The target is the bacterial addiction module toxin RelE: MPLHIVRKLQAWIDDVEDVGLSEVRKIPGYHDEPLKGNRTGQRSIRLSKAYRAIYIIDQEGTIEIVKLLEISKHGY

The starting binder is a nanobody, numbered sequentially rather than by an antibody scheme: EVQLLESGGGEVQPGGSLRLSCAASGFTFSIALMSWYRQAPGKQREWVSIIDSDGSAYYAESVKGRFTISRDNAKNTLYLQMSSLRAEDTAVYYCARIALELSSGSPSGISYWGQGTLVTVKP

Co-folded model of the target and the binder:
């Protein structure tokens, strides 16, 4: 995995800490989207053309990064 | 309270192997994205490996093919199997949880670090 993906994830976390999740969700480049089906209650953010991260917010208000997805060929 | 406790460091010859462990408590380990970082003397802490809740593992290029990250969710334990060790792998190794507590005011995206375990590869 390229180092810039780890750095991008850290940058997203720093942005959320600085301005809050509601403001970061307004940033179009992150493509923050709710998930459906067996991942209902989880959200996805775009780290690059090839990578997404999946996160949740637990009952105590902690943002937990639960999965990294590599999107082969087509960015899905 | 979140706690991360690394162990398994020591001195080894070049080409040797070590297995690091990280005992975790105070959070739901099974869903967490867990990672290893390292810091050599006089250098900044650098990323080594990440494993997600589904067991998908990713590595820095410098350790790919030599290190294996794994997790045991039943024991709340993260592992790093290191092989083909080189002098450049000498560092303090840290276990880390990648999370953000919205109410804490923490300045980083990695909420907790362990105290570290020293790995020394002899010249």
């Amino acid at each position: 995995m390229p180092l810039h993906i780890v750095r991008k994830l850290q940058a997203w976390i720093d942005d959320v800490e600085d301005v809050g999740l509601s403001e970061v969700r307004k940033i179009p480049g992150y493509h923050d989207e709710p998930l459906k089906g067996n991942r209902t209650g989880q959200r996805s953010i775009r780290l690059s053309k090839a990578y997404r991260a999946i996160y949740i917010i637990d009952q105590e208000g902690t943002i937990e990064i639960v999965k990294l997805l590599e999107i082969s060929k087509h960015g899905y | 309270e979140v706690q991360l406790l690394e162990s398994g460091g020591g001195e080894v010859q070049p080409g040797g192997s070590l297995r690091l462990s990280c005992a975790a408590s105070g959070f739901t380990f099974s869903i967490a994205l867990m990672s290893w970082y390292r810091q050599a003397p006089g250098k900044q802490r650098e990323w080594v490996s990440i494993i997600d809740s589904d067991g998908s593992a990713y590595y820095a290029e410098s350790v790919k093919g030599r290190f294996t990250i794994s997790r045991d969710n039943a024991k709340n334990t993260l592992y790093l199997q290191m092989s083909s060790l080189r002098a450049e792998d000498t560092a303090v190794y840290y276990c880390a949880r990648i999370a953000l507590e919205l109410s804490s005011g923490s300045p980083s995206g990695i909420s907790y670090w362990g105290q570290g375990t020293l790995v020394t590869v002899k010249p």

The site combines a target helix bearing I13, V16 and E17 with a strand spanning T62 to L68. Binder L33 (CDR1), S53 (CDR2) and L100 (CDR3) form backbone hydrogen bonds with that strand. Binder D52 and D54 make salt bridges to target K67, and binder R97 to target E64. All structures and outcomes here are model predictions, plausible but unverified by experiment.

Round 1 makes the binder substitution S108->K, at a CDR3 serine whose backbone hydrogen-bonds to target E17. It seems to leave predicted affinity intact, and the starting design remains the incumbent. The lysine only grazes E17, so the opposite charges apparently form no useful pair.

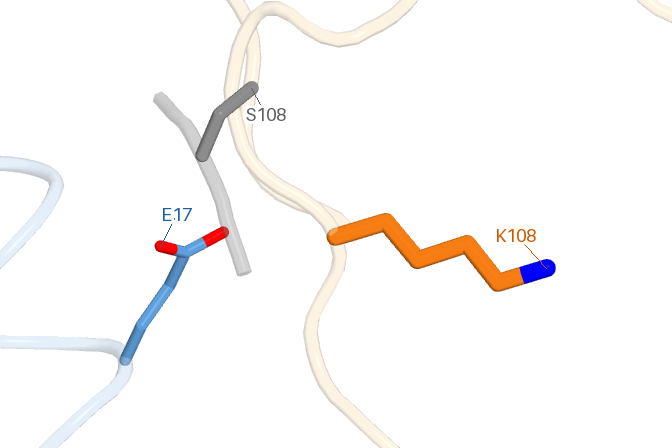
S108->K near target E17, with the old binder overlaid on the new pose (old side chain gray, new orange, target blue). Here and below, any dashes link polar atoms that lie close in one sampled model; the text goes by what most predictions agree on, which may be fewer bonds.

Round 2 tests E101->N, where the CDR3 glutamate rests against target T62. The change is about neutral for predicted binding and is not kept. The asparagine hydrogen-bonds to T62, and binder S103 to the backbone of target E60. These bonds may merely replace similar ones to water.

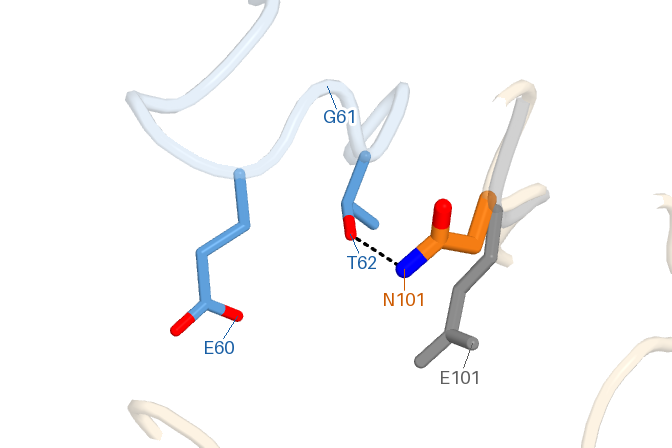
E101->N beside target E60, G61 and T62.

Round 3 introduces L33->K, replacing a leucine that lies against target I65 and L68. Predicted affinity turns out far lower, and the incumbent stands. No reliable bound arrangement emerges, plausibly because this nonpolar patch needs leucine's fit and cannot accommodate a charge.

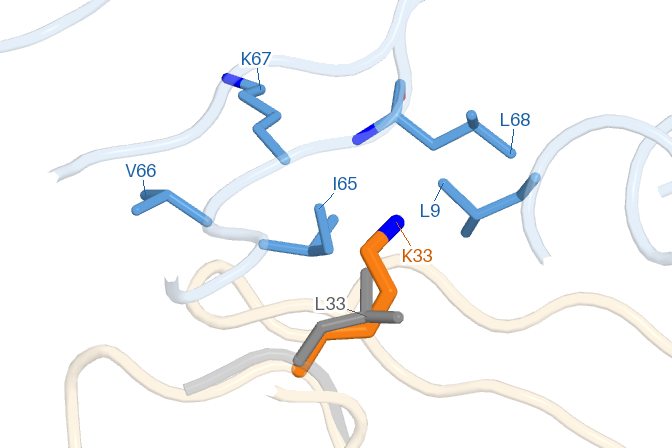
L33->K among target L9, I65 and L68.

Round 4 combines A32->Y, D52->W and S53->E. The alanine skims target E64 and I65, the aspartate engages target K67 and the L68 backbone, and the serine bonds to the target V66 backbone. This variant is predicted to be a much weaker binder and is dropped. Its placement is uncertain. Added bulk and a lost salt bridge are possible causes, but no substitution is isolated.

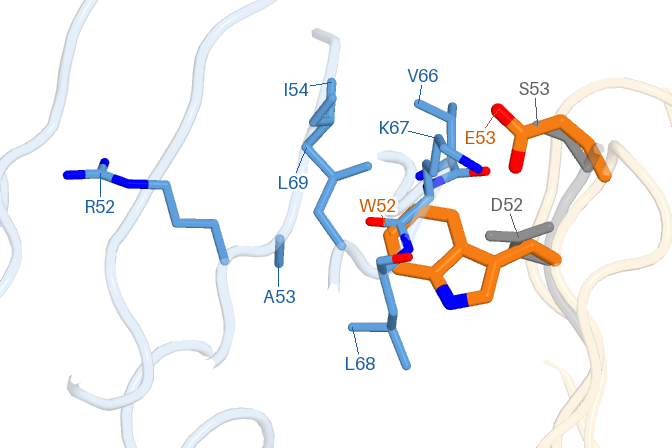
D52->W and S53->E near target V66, K67 and L68, with the variant overlaid on the earlier pose.

Round 5 tries L33->F at the leucine contacting target I65 and L68. The computed effect on binding is a large decrease, so leucine stays. The model cannot place the binder with confidence. Hydrophobicity alone appears insufficient, and the rigid ring may not fit beside the strand.

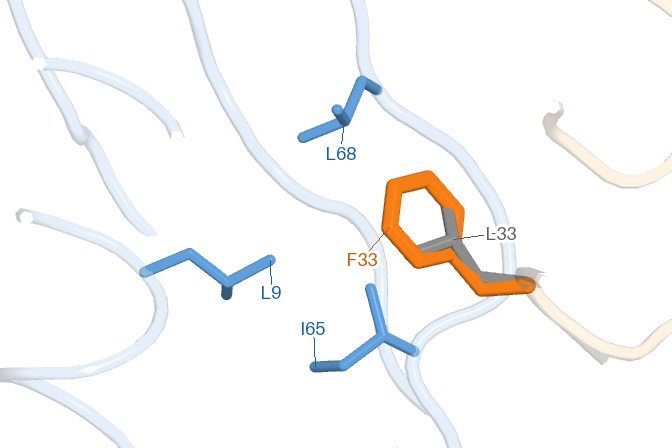
L33->F with target L9, I65 and L68.

Round 6 makes D54->W, L100->F and P107->K. The aspartate pairs with target K67, the leucine sits between the target helix and I63, and the proline grazes target E17. The set is predicted to be detrimental to binding and is discarded. The tryptophan contacts K67 without a salt bridge, the phenylalanine adds target W12, and the lysine meets target D18. These contacts do not single out a cause.

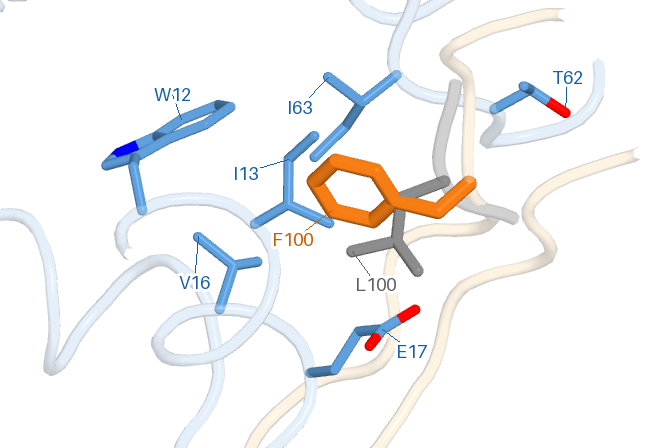
L100->F among target W12, I13, V16, E17 and I63.

Round 7 tests S53->M, where both the serine's hydroxyl and its backbone bond to the backbone of target V66. It seems to enhance predicted affinity, and the variant becomes the incumbent. Methionine keeps the bond between backbones and lies across target V66 and K67, nonpolar contact that probably outweighs the lost hydroxyl. Elsewhere, binder I31, Y58 and Y59 gain contacts with target V66, Y51 and M1, respectively.

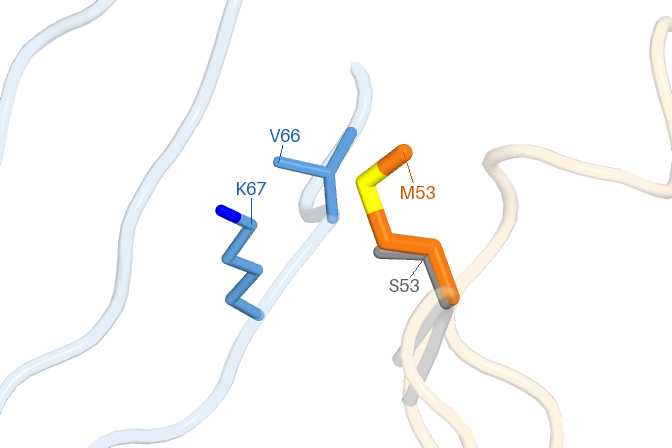
S53->M beside target V66 and K67.

Round 8 brings together L33->F, A99->V and S103->K. The leucine contacts target I65 and L68, while the alanine skims target T62 to E64 and the serine skims target E60. The change badly hurts predicted binding and is not retained. No dependable pose results, and round 5 suggests that the phenylalanine alone could account for this.

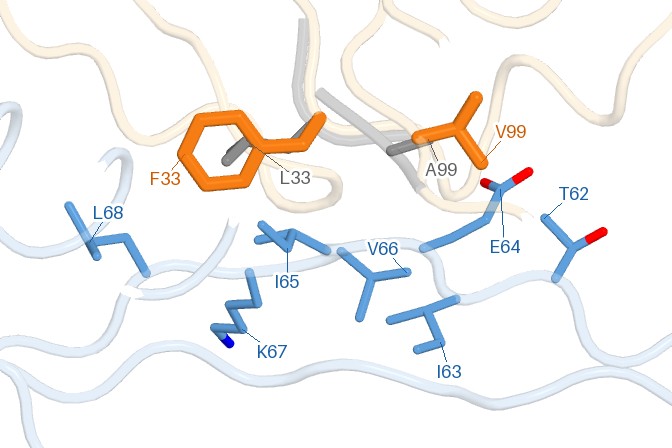
L33->F and A99->V along target T62 to L68.

Round 9 pairs Y58->F with P107->G. The CDR2 tyrosine contacts target M1, Y51 and L68 and hydrogen-bonds to the L68 backbone, while the proline now rests on target E17. Predicted affinity turns out higher, and both substitutions carry forward. Phenylalanine keeps the ring contacts, so the hydroxyl appears dispensable. Glycine scarcely reaches E17, and binder G109 loses its bond there. The contacts leave the gain unexplained.

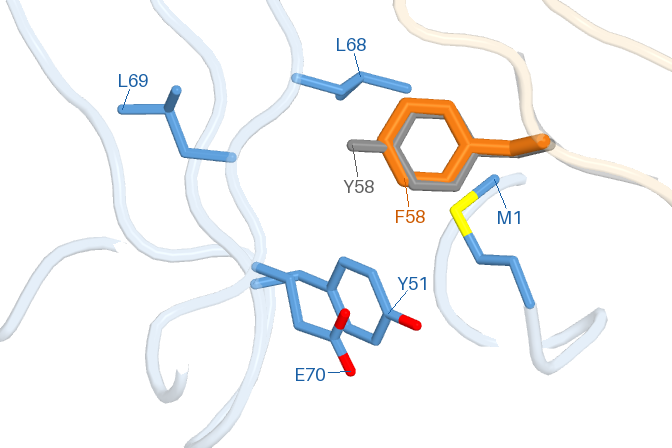
Y58->F among target M1, Y51 and L68.

Round 10 applies M53->S, L100->V and E101->N. The methionine covers target V66 and K67, the leucine target V16, E17 and I63, and the glutamate target T62. The variant is modelled as about equally effective, so the incumbent stays. Serine trades packing for its former hydrogen bond, and asparagine makes only slight contact. Valine meets target I13, V16 and I63 but loses the backbone bond to I63. The CDR3 pair may offset the loss of methionine.

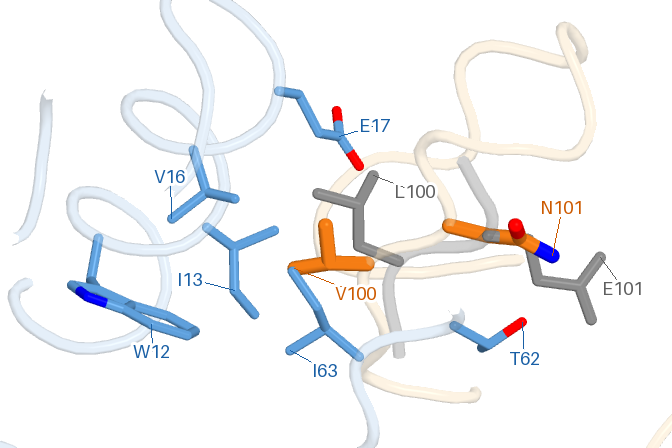
L100->V and E101->N near target I13, V16, E17, T62 and I63.

Round 11 tests A99->V alone, at a CDR3 alanine now resting against target E64. The computed effect on binding is a decrease, and the incumbent holds. Valine only brushes the strand, while binder I31 and E101 lose contact with target E64 and T62, respectively. With these neighbors, the branched side chain may unsettle the loop.

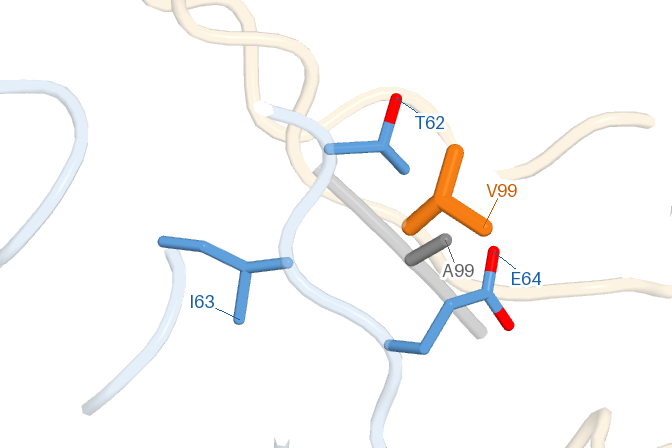
A99->V beside target T62, I63 and E64.

Round 12 combines L33->M, A99->Q and L100->I. The old residues contact, in order, target I65 and L68, target E64, and target V16, E17 and I63. The set is predicted to be strongly detrimental to binding and is dropped. Methionine and isoleucine each spread over more of the target, but glutamine hardly engages, and binder I31, I50 and E101 lose strand contacts. The new side chains may displace their neighbors.

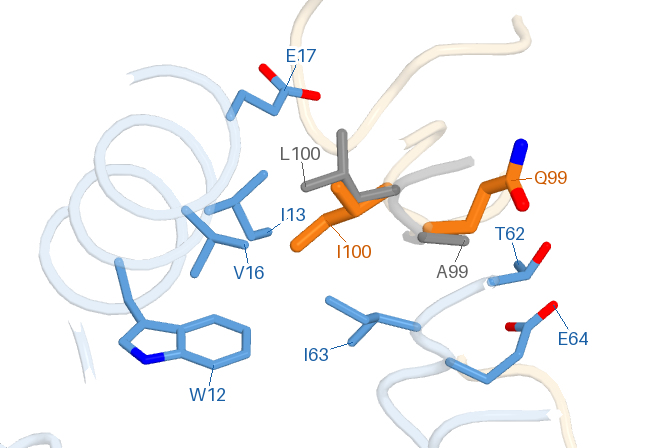
L100->I and A99->Q near target W12, I13, V16, I63 and E64.

Round 13 makes A99->V, L100->V and E101->N, at residues that lie along target T62 to E64, with the leucine also reaching target V16 and E17. The trio seems to enhance predicted affinity and enters the incumbent. Binder V99 makes only light contacts, V100 nestles against target W12, I13, V16 and I63, and the N101 backbone bonds to target E17. Since A99->V alone fares worse, the three probably reseat the loop together.

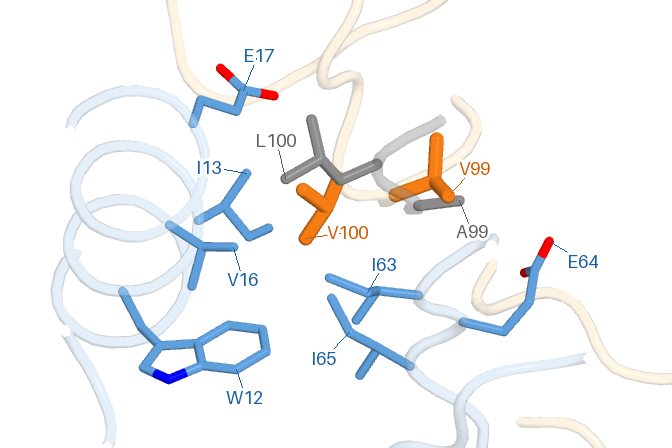
L100->V and A99->V among target W12, I13, V16, I63 and E64.

Round 14 introduces D54->S, I110->V and S111->G. The aspartate pairs with target K67, while in CDR3 the isoleucine contacts target Q10 and the serine grazes target E17. The change helps predicted binding, and all three are kept. Each position loses contact, but binder V99 settles on target E64 and binder L102 on target E17. The benefit may be indirect, through CDR3 placement, and cannot be assigned to one substitution.

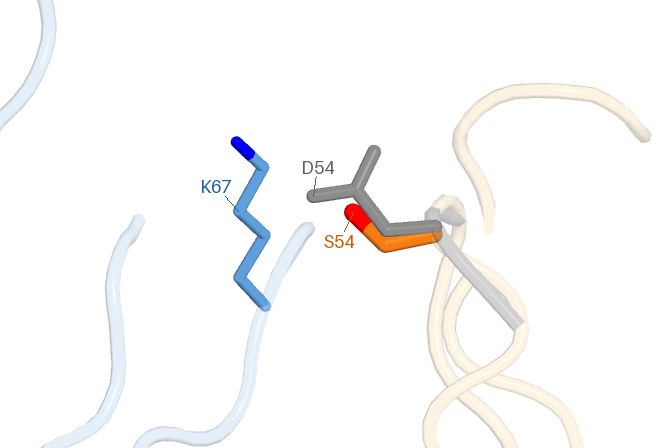
D54->S beside target K67.

Round 15 tries S54->I, I98->V and L102->Y. The serine skims target K67, the isoleucine skims target L9, I13 and I65, and the leucine rests on target E17. Predicted affinity turns out essentially unchanged, and the incumbent remains. Binder positions 54 and 98 still make little contact. Tyrosine adds target V16 and binder S104 bonds to E17, but binder V100 leaves target W12, so gains and losses may cancel.

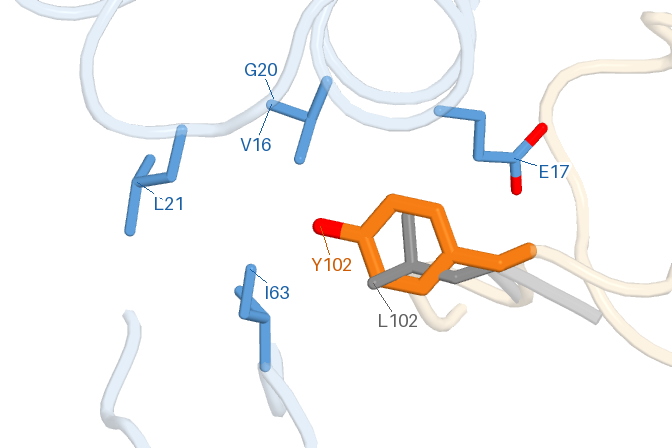
L102->Y near target V16, E17 and I63.

Round 16 pairs I31->R with F58->S. The CDR1 isoleucine contacts target E64, and the phenylalanine covers target M1, Y51 and L68. The variant is predicted to be a weaker binder and is set aside. Arginine forms a salt bridge with E64 and reaches target I56 and V66. Serine retains only M1, which loses contact with binder W47 and Y59. Losing the ring probably outweighs the new charge pair, though neither substitution is tested alone.

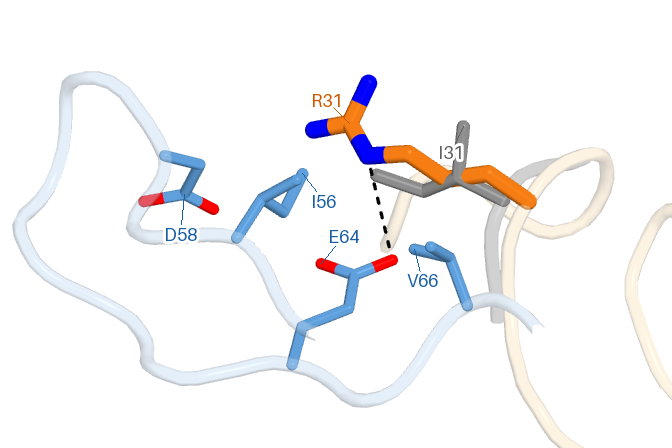
I31->R among target I56, D58, E64 and V66.

The best design overall comes from round 14 and is predicted to bind far better than the start. It carries S53->M, D54->S, Y58->F, A99->V, L100->V, E101->N, P107->G, I110->V and S111->G: EVQLLESGGGEVQPGGSLRLSCAASGFTFSIALMSWYRQAPGKQREWVSIIDMSGSAFYAESVKGRFTISRDNAKNTLYLQMSSLRAEDTAVYYCARIVVNLSSGSGSGVGYWGQGTLVTVKP

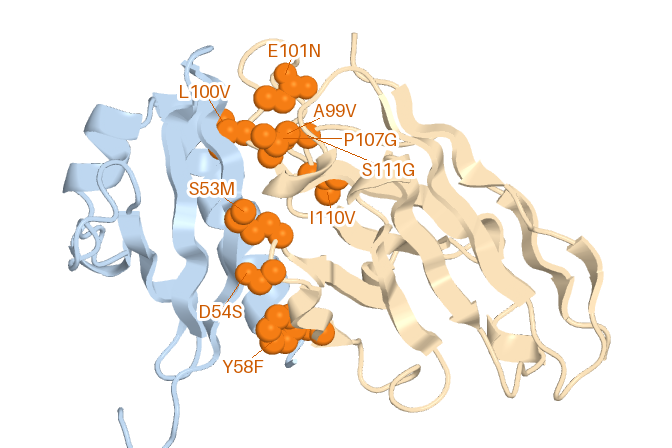
The final complex, with the target pale blue, the binder pale orange and the substituted side chains as orange spheres.

Against RelE, the predictions favor closely fitted nonpolar side chains along the strand and helix. The binder does best with leucine at 33 against target I65 and L68, methionine at 53 across target V66 and K67, and an aromatic ring at 58 over target M1, Y51 and L68. In CDR3, V99, V100 and N101 are favored as a unit, with V100 between the target helix and I63. Binder W47 covers the target's N terminus, while binder D52 and R97 engage target K67 and E64, respectively, although none is varied alone. The salt bridge from binder position 54 appears dispensable. The predictions argue against lysine or phenylalanine at 33, valine at 99 without its partners, and adding bulk or charge merely to gain contacts.